Target, a DUF86 domain-containing protein: MSKRGDVEFLRDIQEAIRRIRSYIEDMSYNGFLKDLKTEDAVVRNIEIIGEAVKNLSLDFKEKHDKIEWKKIAGTRDKIIHFYFGVNWDIVWDIIKNRLPVLEEEIQRLIEKEFEGVR

Starting nanobody: QVQLQESGGGLEQAGDSLRLSCAASGLIPNIKASGWFRQAPGKEREFVAYIRSDDGITYYTNSVKGRFTISRDNAKNTVYLQMNSLKPEDTAVYYCARSKGGFWLPTSDGDEYWGQGTQVTVSS

Computed backbone of the complex, before any changes:
Amino acid sequence: MSKRGDVEFLRDIQEAIRRIRSYIEDMSYNGFLKDLKTEDAVVRNIEIIGEAVKNLSLDFKEKHDKIEWKKIAGTRDKIIHFYFGVNWDIVWDIIKNRLPVLEEEIQRLIEKEFEGVR
Amino acid sequence: QVQLQESGGGLEQAGDSLRLSCAASGLIPNIKASGWFRQAPGKEREFVAYIRSDDGITYYTNSVKGRFTISRDNAKNTVYLQMNSLKPEDTAVYYCARSKGGFWLPTSDGDEYWGQGTQVTVSS
Repeated sequence: MSKRGDVEFLRDIQEAIRRIRSYIEDMSYNGFLKDLKTEDAVVRNIEIIGEAVKNLSLDFKEKHDKIEWKKIAGTRDKIIHFYFGVNWDIVWDIIKNRLPVLEEEIQRLIEKEFEGVR
Repeated sequence: QVQLQESGGGLEQAGDSLRLSCAASGLIPNIKASGWFRQAPGKEREFVAYIRSDDGITYYTNSVKGRFTISRDNAKNTVYLQMNSLKPEDTAVYYCARSKGGFWLPTSDGDEYWGQGTQVTVSS
């Protein structure tokens, strides 16, 4: 059973991914490491994704348990080491290799579960 | 330990097709996802294709959509990448991977298995 609030959180995830993609457009990893404002903006949007996942209803997440909801929600804890700060290698891997898959999965969920709602 | 072995790489001309195979030397229990990655000269490794074990849903990076197809043969314990309409920018070392932790994050304790890579070179 899907709630109307769930589609809003899914769209928050989509917007955060779109922002990250825009921020790093045509940027190399070395360029990213030197751009402190972009780094902060990316980490903030990764946190927004995690918060949106935490706000999805339990019923919705149980229905779509093929998606790694807990890992997505816990991403902030994985990229921030208590003693070493942000692990930028992991952040960059998320941006380049993981977010495109998540974007496709979220789009499929919106189309499947909320037909006619955008 | 179980090892992944890529095969099928080589030198091709633009427009040609090539099929990569990734065989495992034994069973890996609880694999949640399998995928292909590539690393071009002077570039970082990038995602190419991914297939979810439970339901077979596939994902592709934008530059290969419509040209590449990931598939699997569970009886042979093998994952394939069919590469059609090859372009010079597809030139890279291609790596296969399988993960017990799924696709989202490399785990600190998760079992990820990687192949050694196979070279694909596409001339114009």

The site was a mostly helical face of the target. Lys71, Thr75 and Lys78 lay along one stretch, Arg98, Val101, Glu105 and Arg108 along another, and a loop carried Lys66 to Glu68. The structures and outcomes here all came from computation, and none was checked by experiment. Nanobody residues are numbered sequentially along the chain, without an antibody numbering scheme. Each step put one mutation into the current lead, and only improvements were kept.

The first mutation was L105Y, in CDR3. The starting nanobody could not be placed reliably on the target, so its Leu105 had no contacts to assign. Against that starting point, L105Y was predicted to give a better binder, and it became the current lead. The new tyrosine packed against target Lys71 and Lys78 and made two hydrogen bonds with Lys71, one from its own backbone and one from its side chain to the lysine's backbone. A ring can lie along the aliphatic stems of lysines, and the hydroxyl probably fixed it in place.

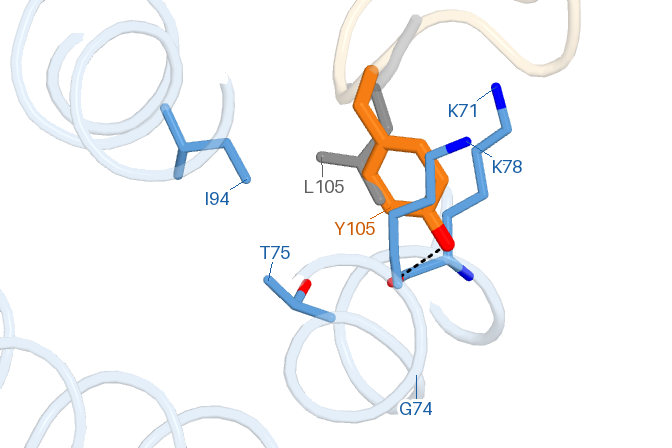
L105Y, with the old side chain in gray, the new one in orange, and target Lys71, Gly74, Thr75, Lys78 and Ile94 in blue. Only one of the repeated predictions is pictured each time, with dashes for its possible hydrogen bonds; the description keeps to bonds found in a majority of the models.

Y105D then exchanged that tyrosine, which had rested on both target lysines, for a short acid. Carrying Y105D, the nanobody was predicted to bind far worse than the current lead, and it had no reliable pose. Aspartate might seem a natural partner for lysines, but it probably lacked the reach and flat surface of the ring.

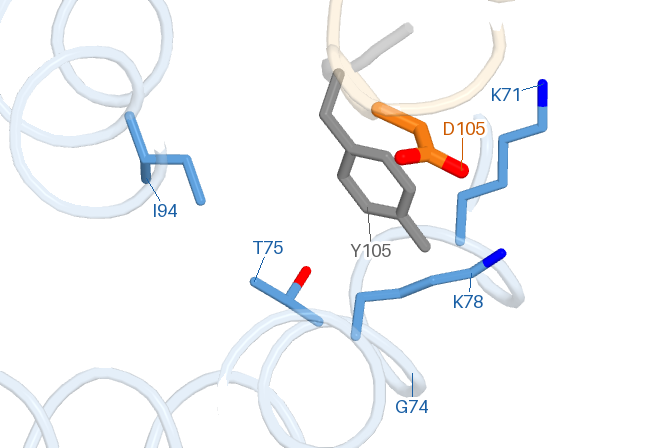
Y105D beside target Lys71, Gly74, Thr75, Lys78 and Ile94.

I57S moved to CDR2, where Ile57 only grazed target Arg108. The nanobody bearing it badly underperformed the current lead in the prediction, and its placement became uncertain. So slight a contact does not explain the loss, though the branched side chain may have supported the loop itself.

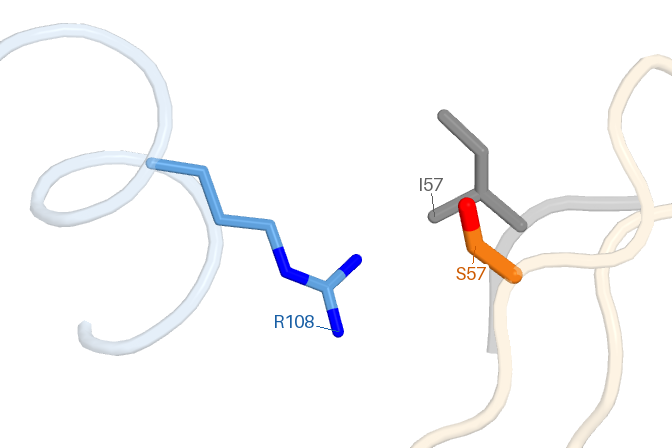
I57S with target Arg108.

Back in CDR3, G101Y put a ring on a glycine whose backbone hydrogen-bonded to target Lys71. Against the current lead, it was predicted to leave a much poorer binder, with no dependable position on the target. Where the main chain came this close to its partner, there may have been no room for so large a side chain.

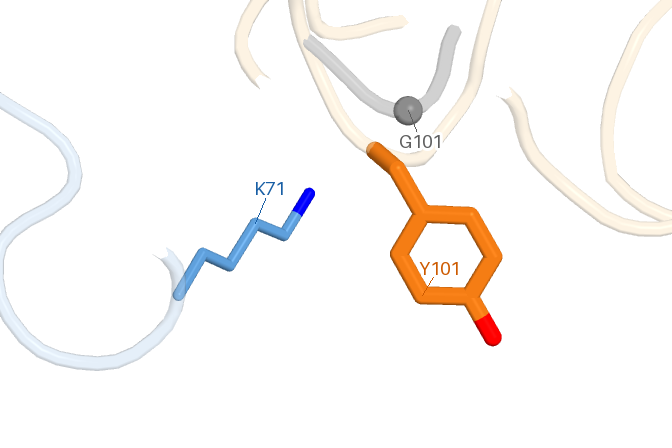
G101Y with target Lys71.

Y105F removed only the hydroxyl from the nanobody tyrosine that packed on target Lys71 and Lys78 and bonded to the Lys71 backbone. With this mutation, predicted binding fell far below the current lead's, and the pose was no longer well defined. Phenylalanine kept the ring, so the result pointed to the hydroxyl's hydrogen bond as an important anchor.

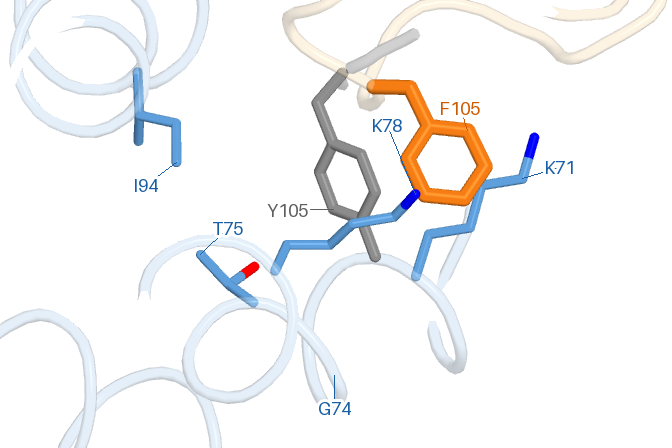
Y105F among target Lys71, Gly74, Thr75, Lys78 and Ile94.

D54Q replaced a CDR2 aspartate that packed against target Lys66. The nanobody bearing it outperformed the current lead in the prediction and took its place. Gln54 packed against the same lysine, so the contacts offered no clear explanation. The aspartate had formed no salt bridge there, and a longer, neutral side chain may simply have sat more comfortably.

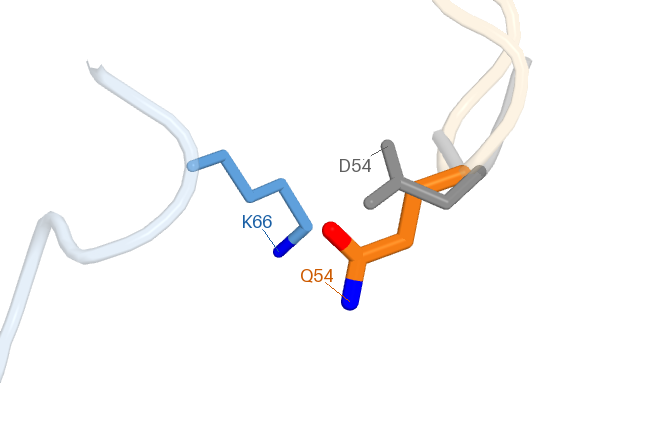
D54Q with target Lys66.

Y59A cut back a CDR2 tyrosine that lay across target Val101, Glu104, Glu105 and Arg108 and hydrogen-bonded to Glu105. Set against the current lead, the result was a far weaker predicted binder that could not be docked with any certainty. A methyl group could neither cover that stretch of helix nor donate the hydrogen bond, and both losses probably counted.

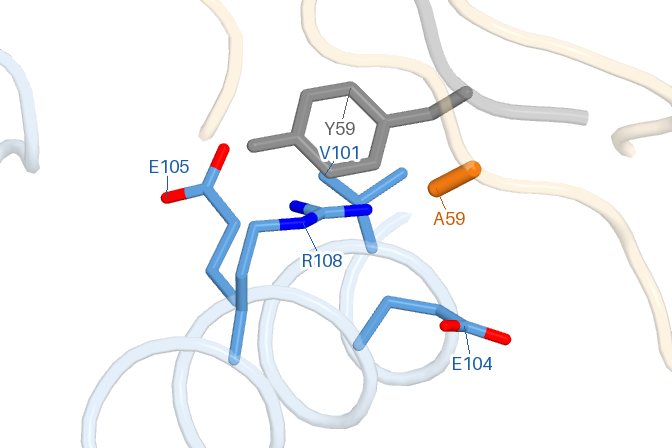
Y59A facing target Val101, Glu104, Glu105 and Arg108.

G101S returned to the CDR3 glycine whose backbone bonded to target Lys71. Carrying G101S, the nanobody was predicted to bind better than the current lead, so the serine was carried forward alongside Tyr105 and Gln54. The backbone hydrogen bond remained, and no new contact appeared to account for the gain. Serine may have restrained the loop while staying small enough to fit where tyrosine had not.

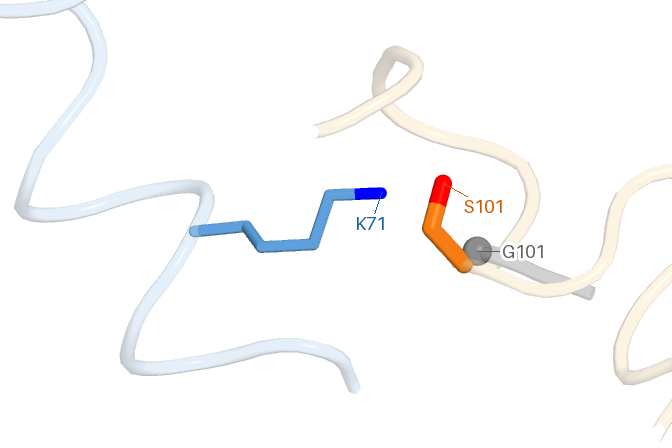
G101S with target Lys71.

T107P changed a CDR3 threonine that brushed target Lys71 and Lys78. In the prediction, this variant fell well short of the current lead and had no settled pose. The threonine's contacts were too light to explain that. Proline removes a backbone NH and restricts the main chain, and directly after the nanobody's Pro106 it may have distorted the loop.

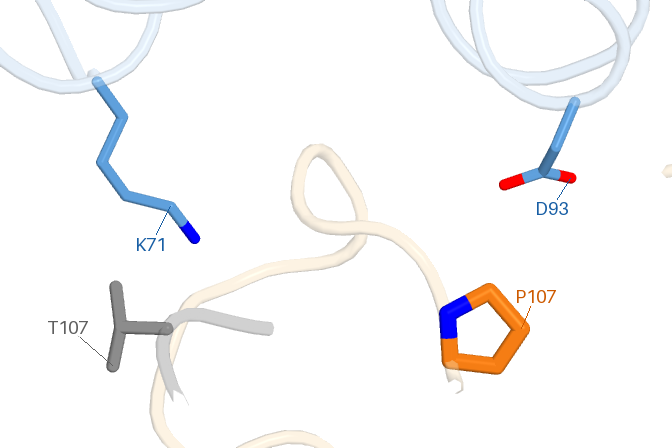
T107P laid onto the earlier design's pose, with target Lys71 and Asp93.

F103L altered a CDR3 phenylalanine that packed on target Arg98 and Val101 while its backbone hydrogen-bonded to Glu68 and Arg98. Relative to the current lead, it was predicted to make a much poorer binder, and no trustworthy complex emerged. Leucine kept the hydrophobic character, which suggested that the size and flat face of the ring mattered, as they often do against arginine.

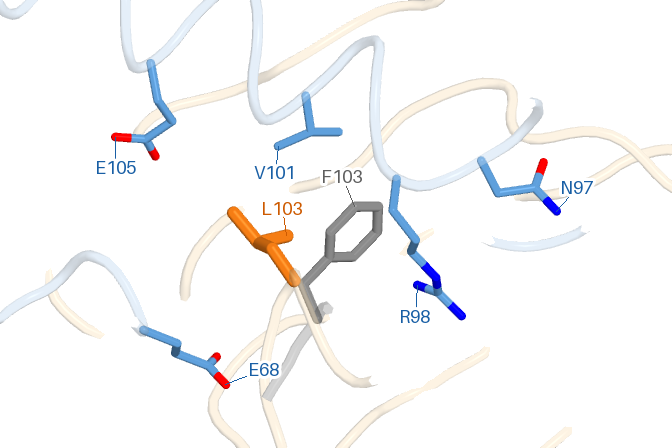
F103L among target Glu68, Asn97, Arg98, Val101 and Glu105.

P106D put an acid in place of the CDR3 proline whose backbone hydrogen-bonded to target Lys78. Carrying it, the nanobody was expected to bind far less well than the current lead, and its position was unresolved. Aspartate could in principle make the same backbone bond, so the proline's contribution was probably to hold the main chain in shape.

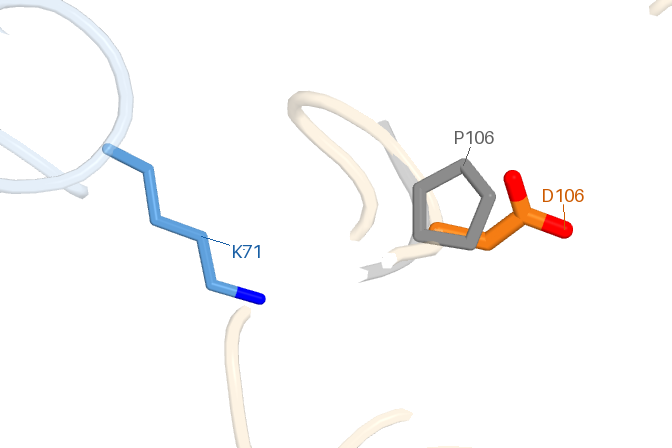
P106D with target Lys71.

P106E tried a longer acid at the same proline, again by the backbone bond to target Lys78. The nanobody bearing it also trailed the current lead by a wide predicted margin, without a credible pose. Extra reach toward the lysines did not help, consistent with a position that needed rigidity more than charge.

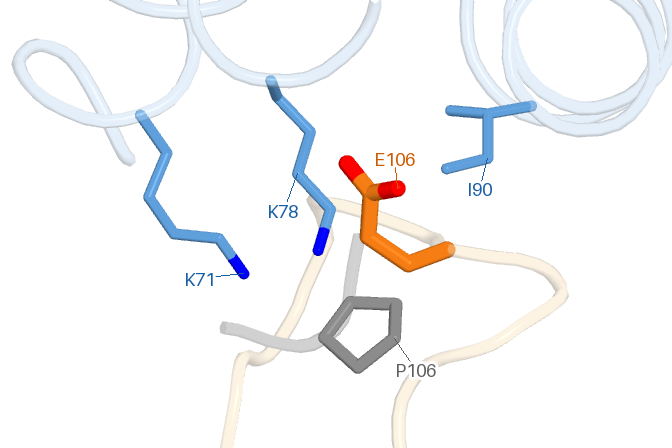
P106E laid onto the earlier design's pose, with target Lys71, Lys78 and Ile90.

R52V replaced a CDR2 arginine that packed on target Lys66 and formed a salt bridge with target Glu105. Against the current lead, it left a far poorer predicted binder whose orientation was uncertain. Valine is short and uncharged, and presumably could neither span the gap nor pair with the glutamate.

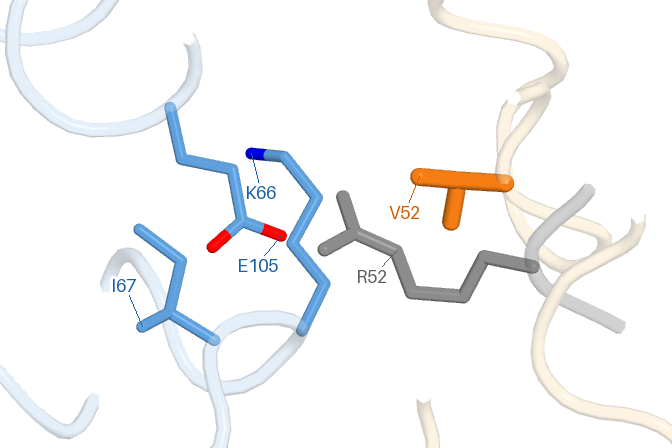
R52V with target Lys66, Ile67 and Glu105.

S101R placed a long, basic side chain on the CDR3 serine whose backbone bonded to target Lys71. With it, the nanobody was modelled as binding much worse than the current lead and could not be placed reliably. Repulsion from the lysine may have contributed, but bulk was the simpler explanation, since neutral tyrosine had also fared badly here.

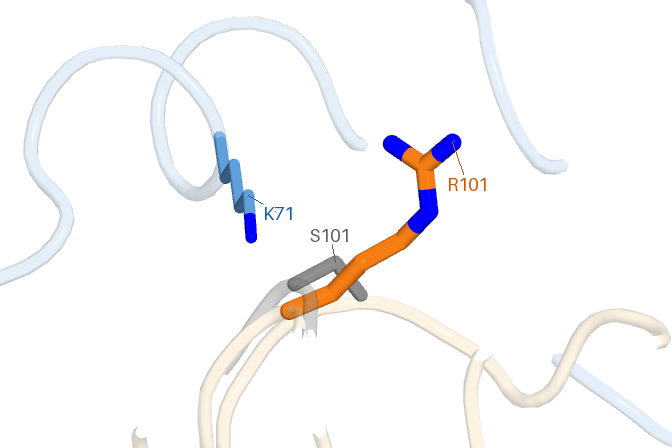
S101R with target Lys71.

Q54D restored the original aspartate in place of the CDR2 glutamine packed against target Lys66, now with Ser101 present in the nanobody. This variant underperformed the current lead in the prediction. It kept a defined pose, and Asp54 still packed on Lys66, so the contacts again did not explain the difference. The preference for glutamine had nevertheless held in both backgrounds.

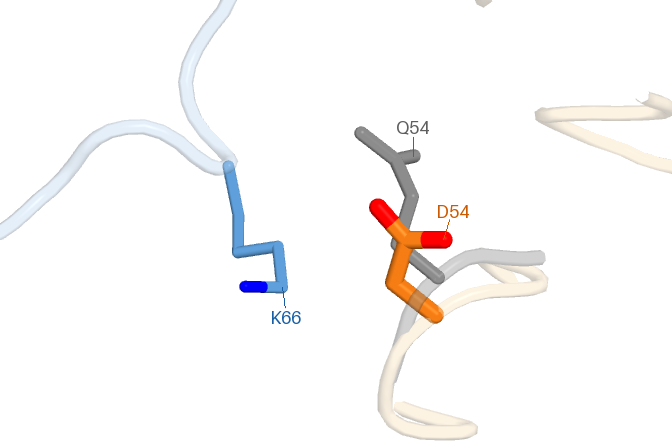
Q54D with target Lys66.

Y59K offered a positive charge in place of the CDR2 tyrosine that covered target Val101, Glu104, Glu105 and Arg108 and bonded to Glu105. Compared with the current lead, it was predicted to yield a much weaker binder, with no clear docking position. Lysine could in principle pair with either glutamate, but like alanine it probably could not replace the ring's broad packing.

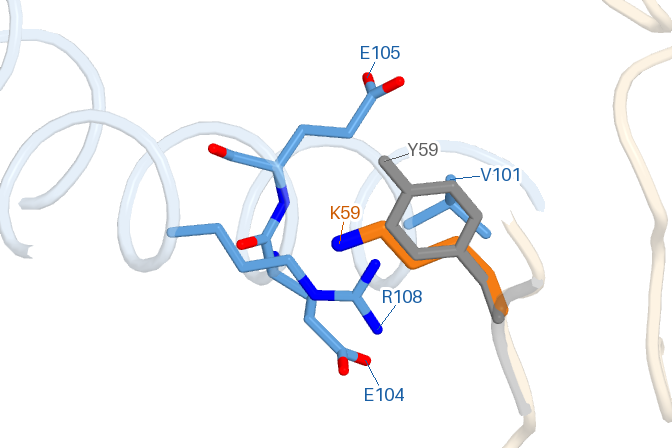
Y59K laid onto the earlier design's pose, with target Val101, Glu104, Glu105 and Arg108.

G102D added an acid to a CDR3 glycine that lay in light contact with target Glu68 and Lys71. Carrying G102D, the nanobody was predicted to bind far worse than the current lead, and the pose became indeterminate. The carboxylate may have been repelled by Glu68, or the loop may have needed a backbone geometry that suits glycine.

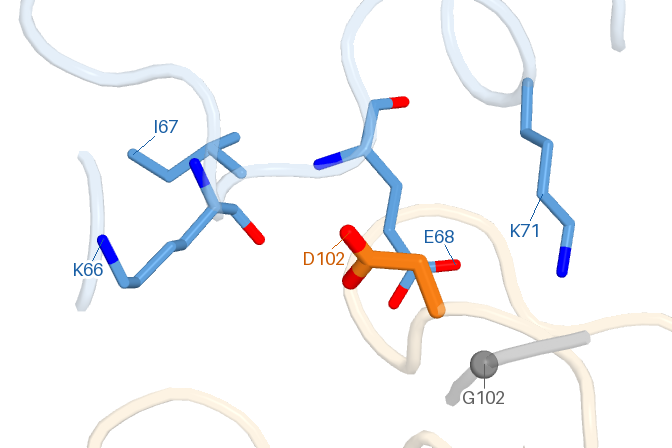
G102D laid onto the earlier design's pose, with target Lys66, Ile67, Glu68 and Lys71.

T107H put an imidazole where the CDR3 threonine skimmed target Lys71 and Lys78. The nanobody bearing it lagged far behind the current lead in the prediction and lacked a well-defined pose. The light contacts again gave little explanation. Taken with the proline result, this suggested that threonine helped maintain the local shape of the loop.

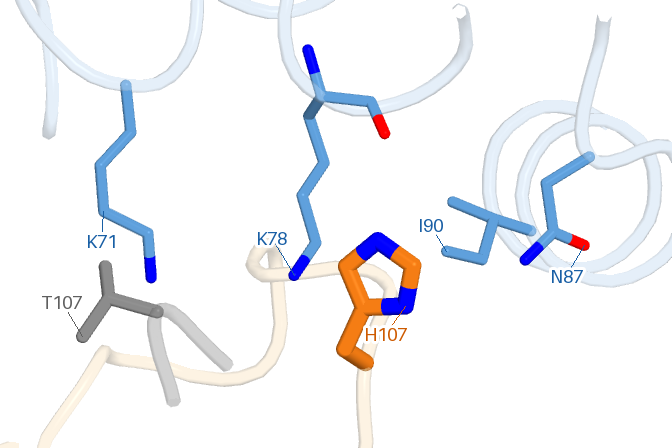
T107H laid onto the earlier design's pose, with target Lys71, Lys78, Asn87 and Ile90.

The best design overall carried L105Y, D54Q and G101S. It was predicted to bind far better than the starting nanobody, although its modelled interface was only moderately certain.

Its sequence: QVQLQESGGGLEQAGDSLRLSCAASGLIPNIKASGWFRQAPGKEREFVAYIRSQDGITYYTNSVKGRFTISRDNAKNTVYLQMNSLKPEDTAVYYCARSKSGFWYPTSDGDEYWGQGTQVTVSS

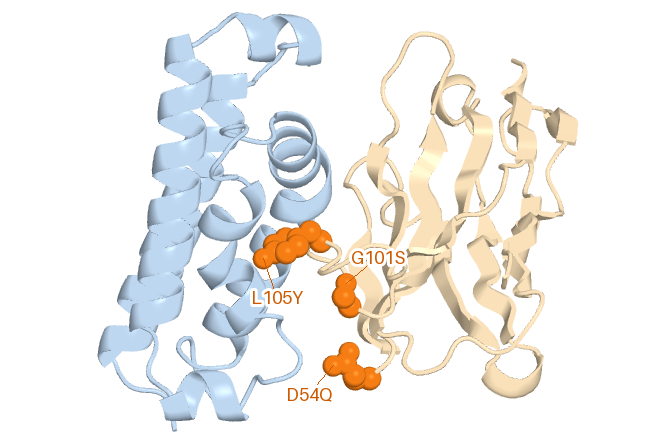
The whole final complex, with the target in pale blue, the nanobody in pale orange, and the side chains that differ from the start as orange spheres.

Taken together, the predictions favored a CDR3 that combined aromatic packing with backbone hydrogen bonds to target Glu68, Lys71, Lys78 and Arg98. Nanobody position 105 needed tyrosine, with both ring and hydroxyl, and position 103 preferred phenylalanine to leucine. Between them, Trp104 packed against target Lys71, Ile72, Ile94, Arg98, Leu99 and Leu102 and hydrogen-bonded to Thr75, though it was never varied. Around these rings, the loop did best with a small serine at 101, glycine at 102, proline at 106 and threonine at 107.

In CDR2, the predictions favored Tyr59 across the target helix and Arg52 for its salt bridge, both engaging target Glu105, along with Ile57 and a neutral Gln54 beside target Lys66. The framework added untested contacts: Phe37 and Phe47 near target Asn97, Glu44 at target Tyr29 and Trp92, and Lys65 paired with target Glu104.

The changes to avoid, on these predictions, were trimming the aromatic side chains, putting bulk at nanobody position 101, and disturbing loop residues because they seemed to touch little. Acids placed near the target's lysines were also disfavored wherever they were tried. Charged as this surface was, it appeared to reward rings, well-placed hydrogen bonds and a preserved loop shape more than added charge.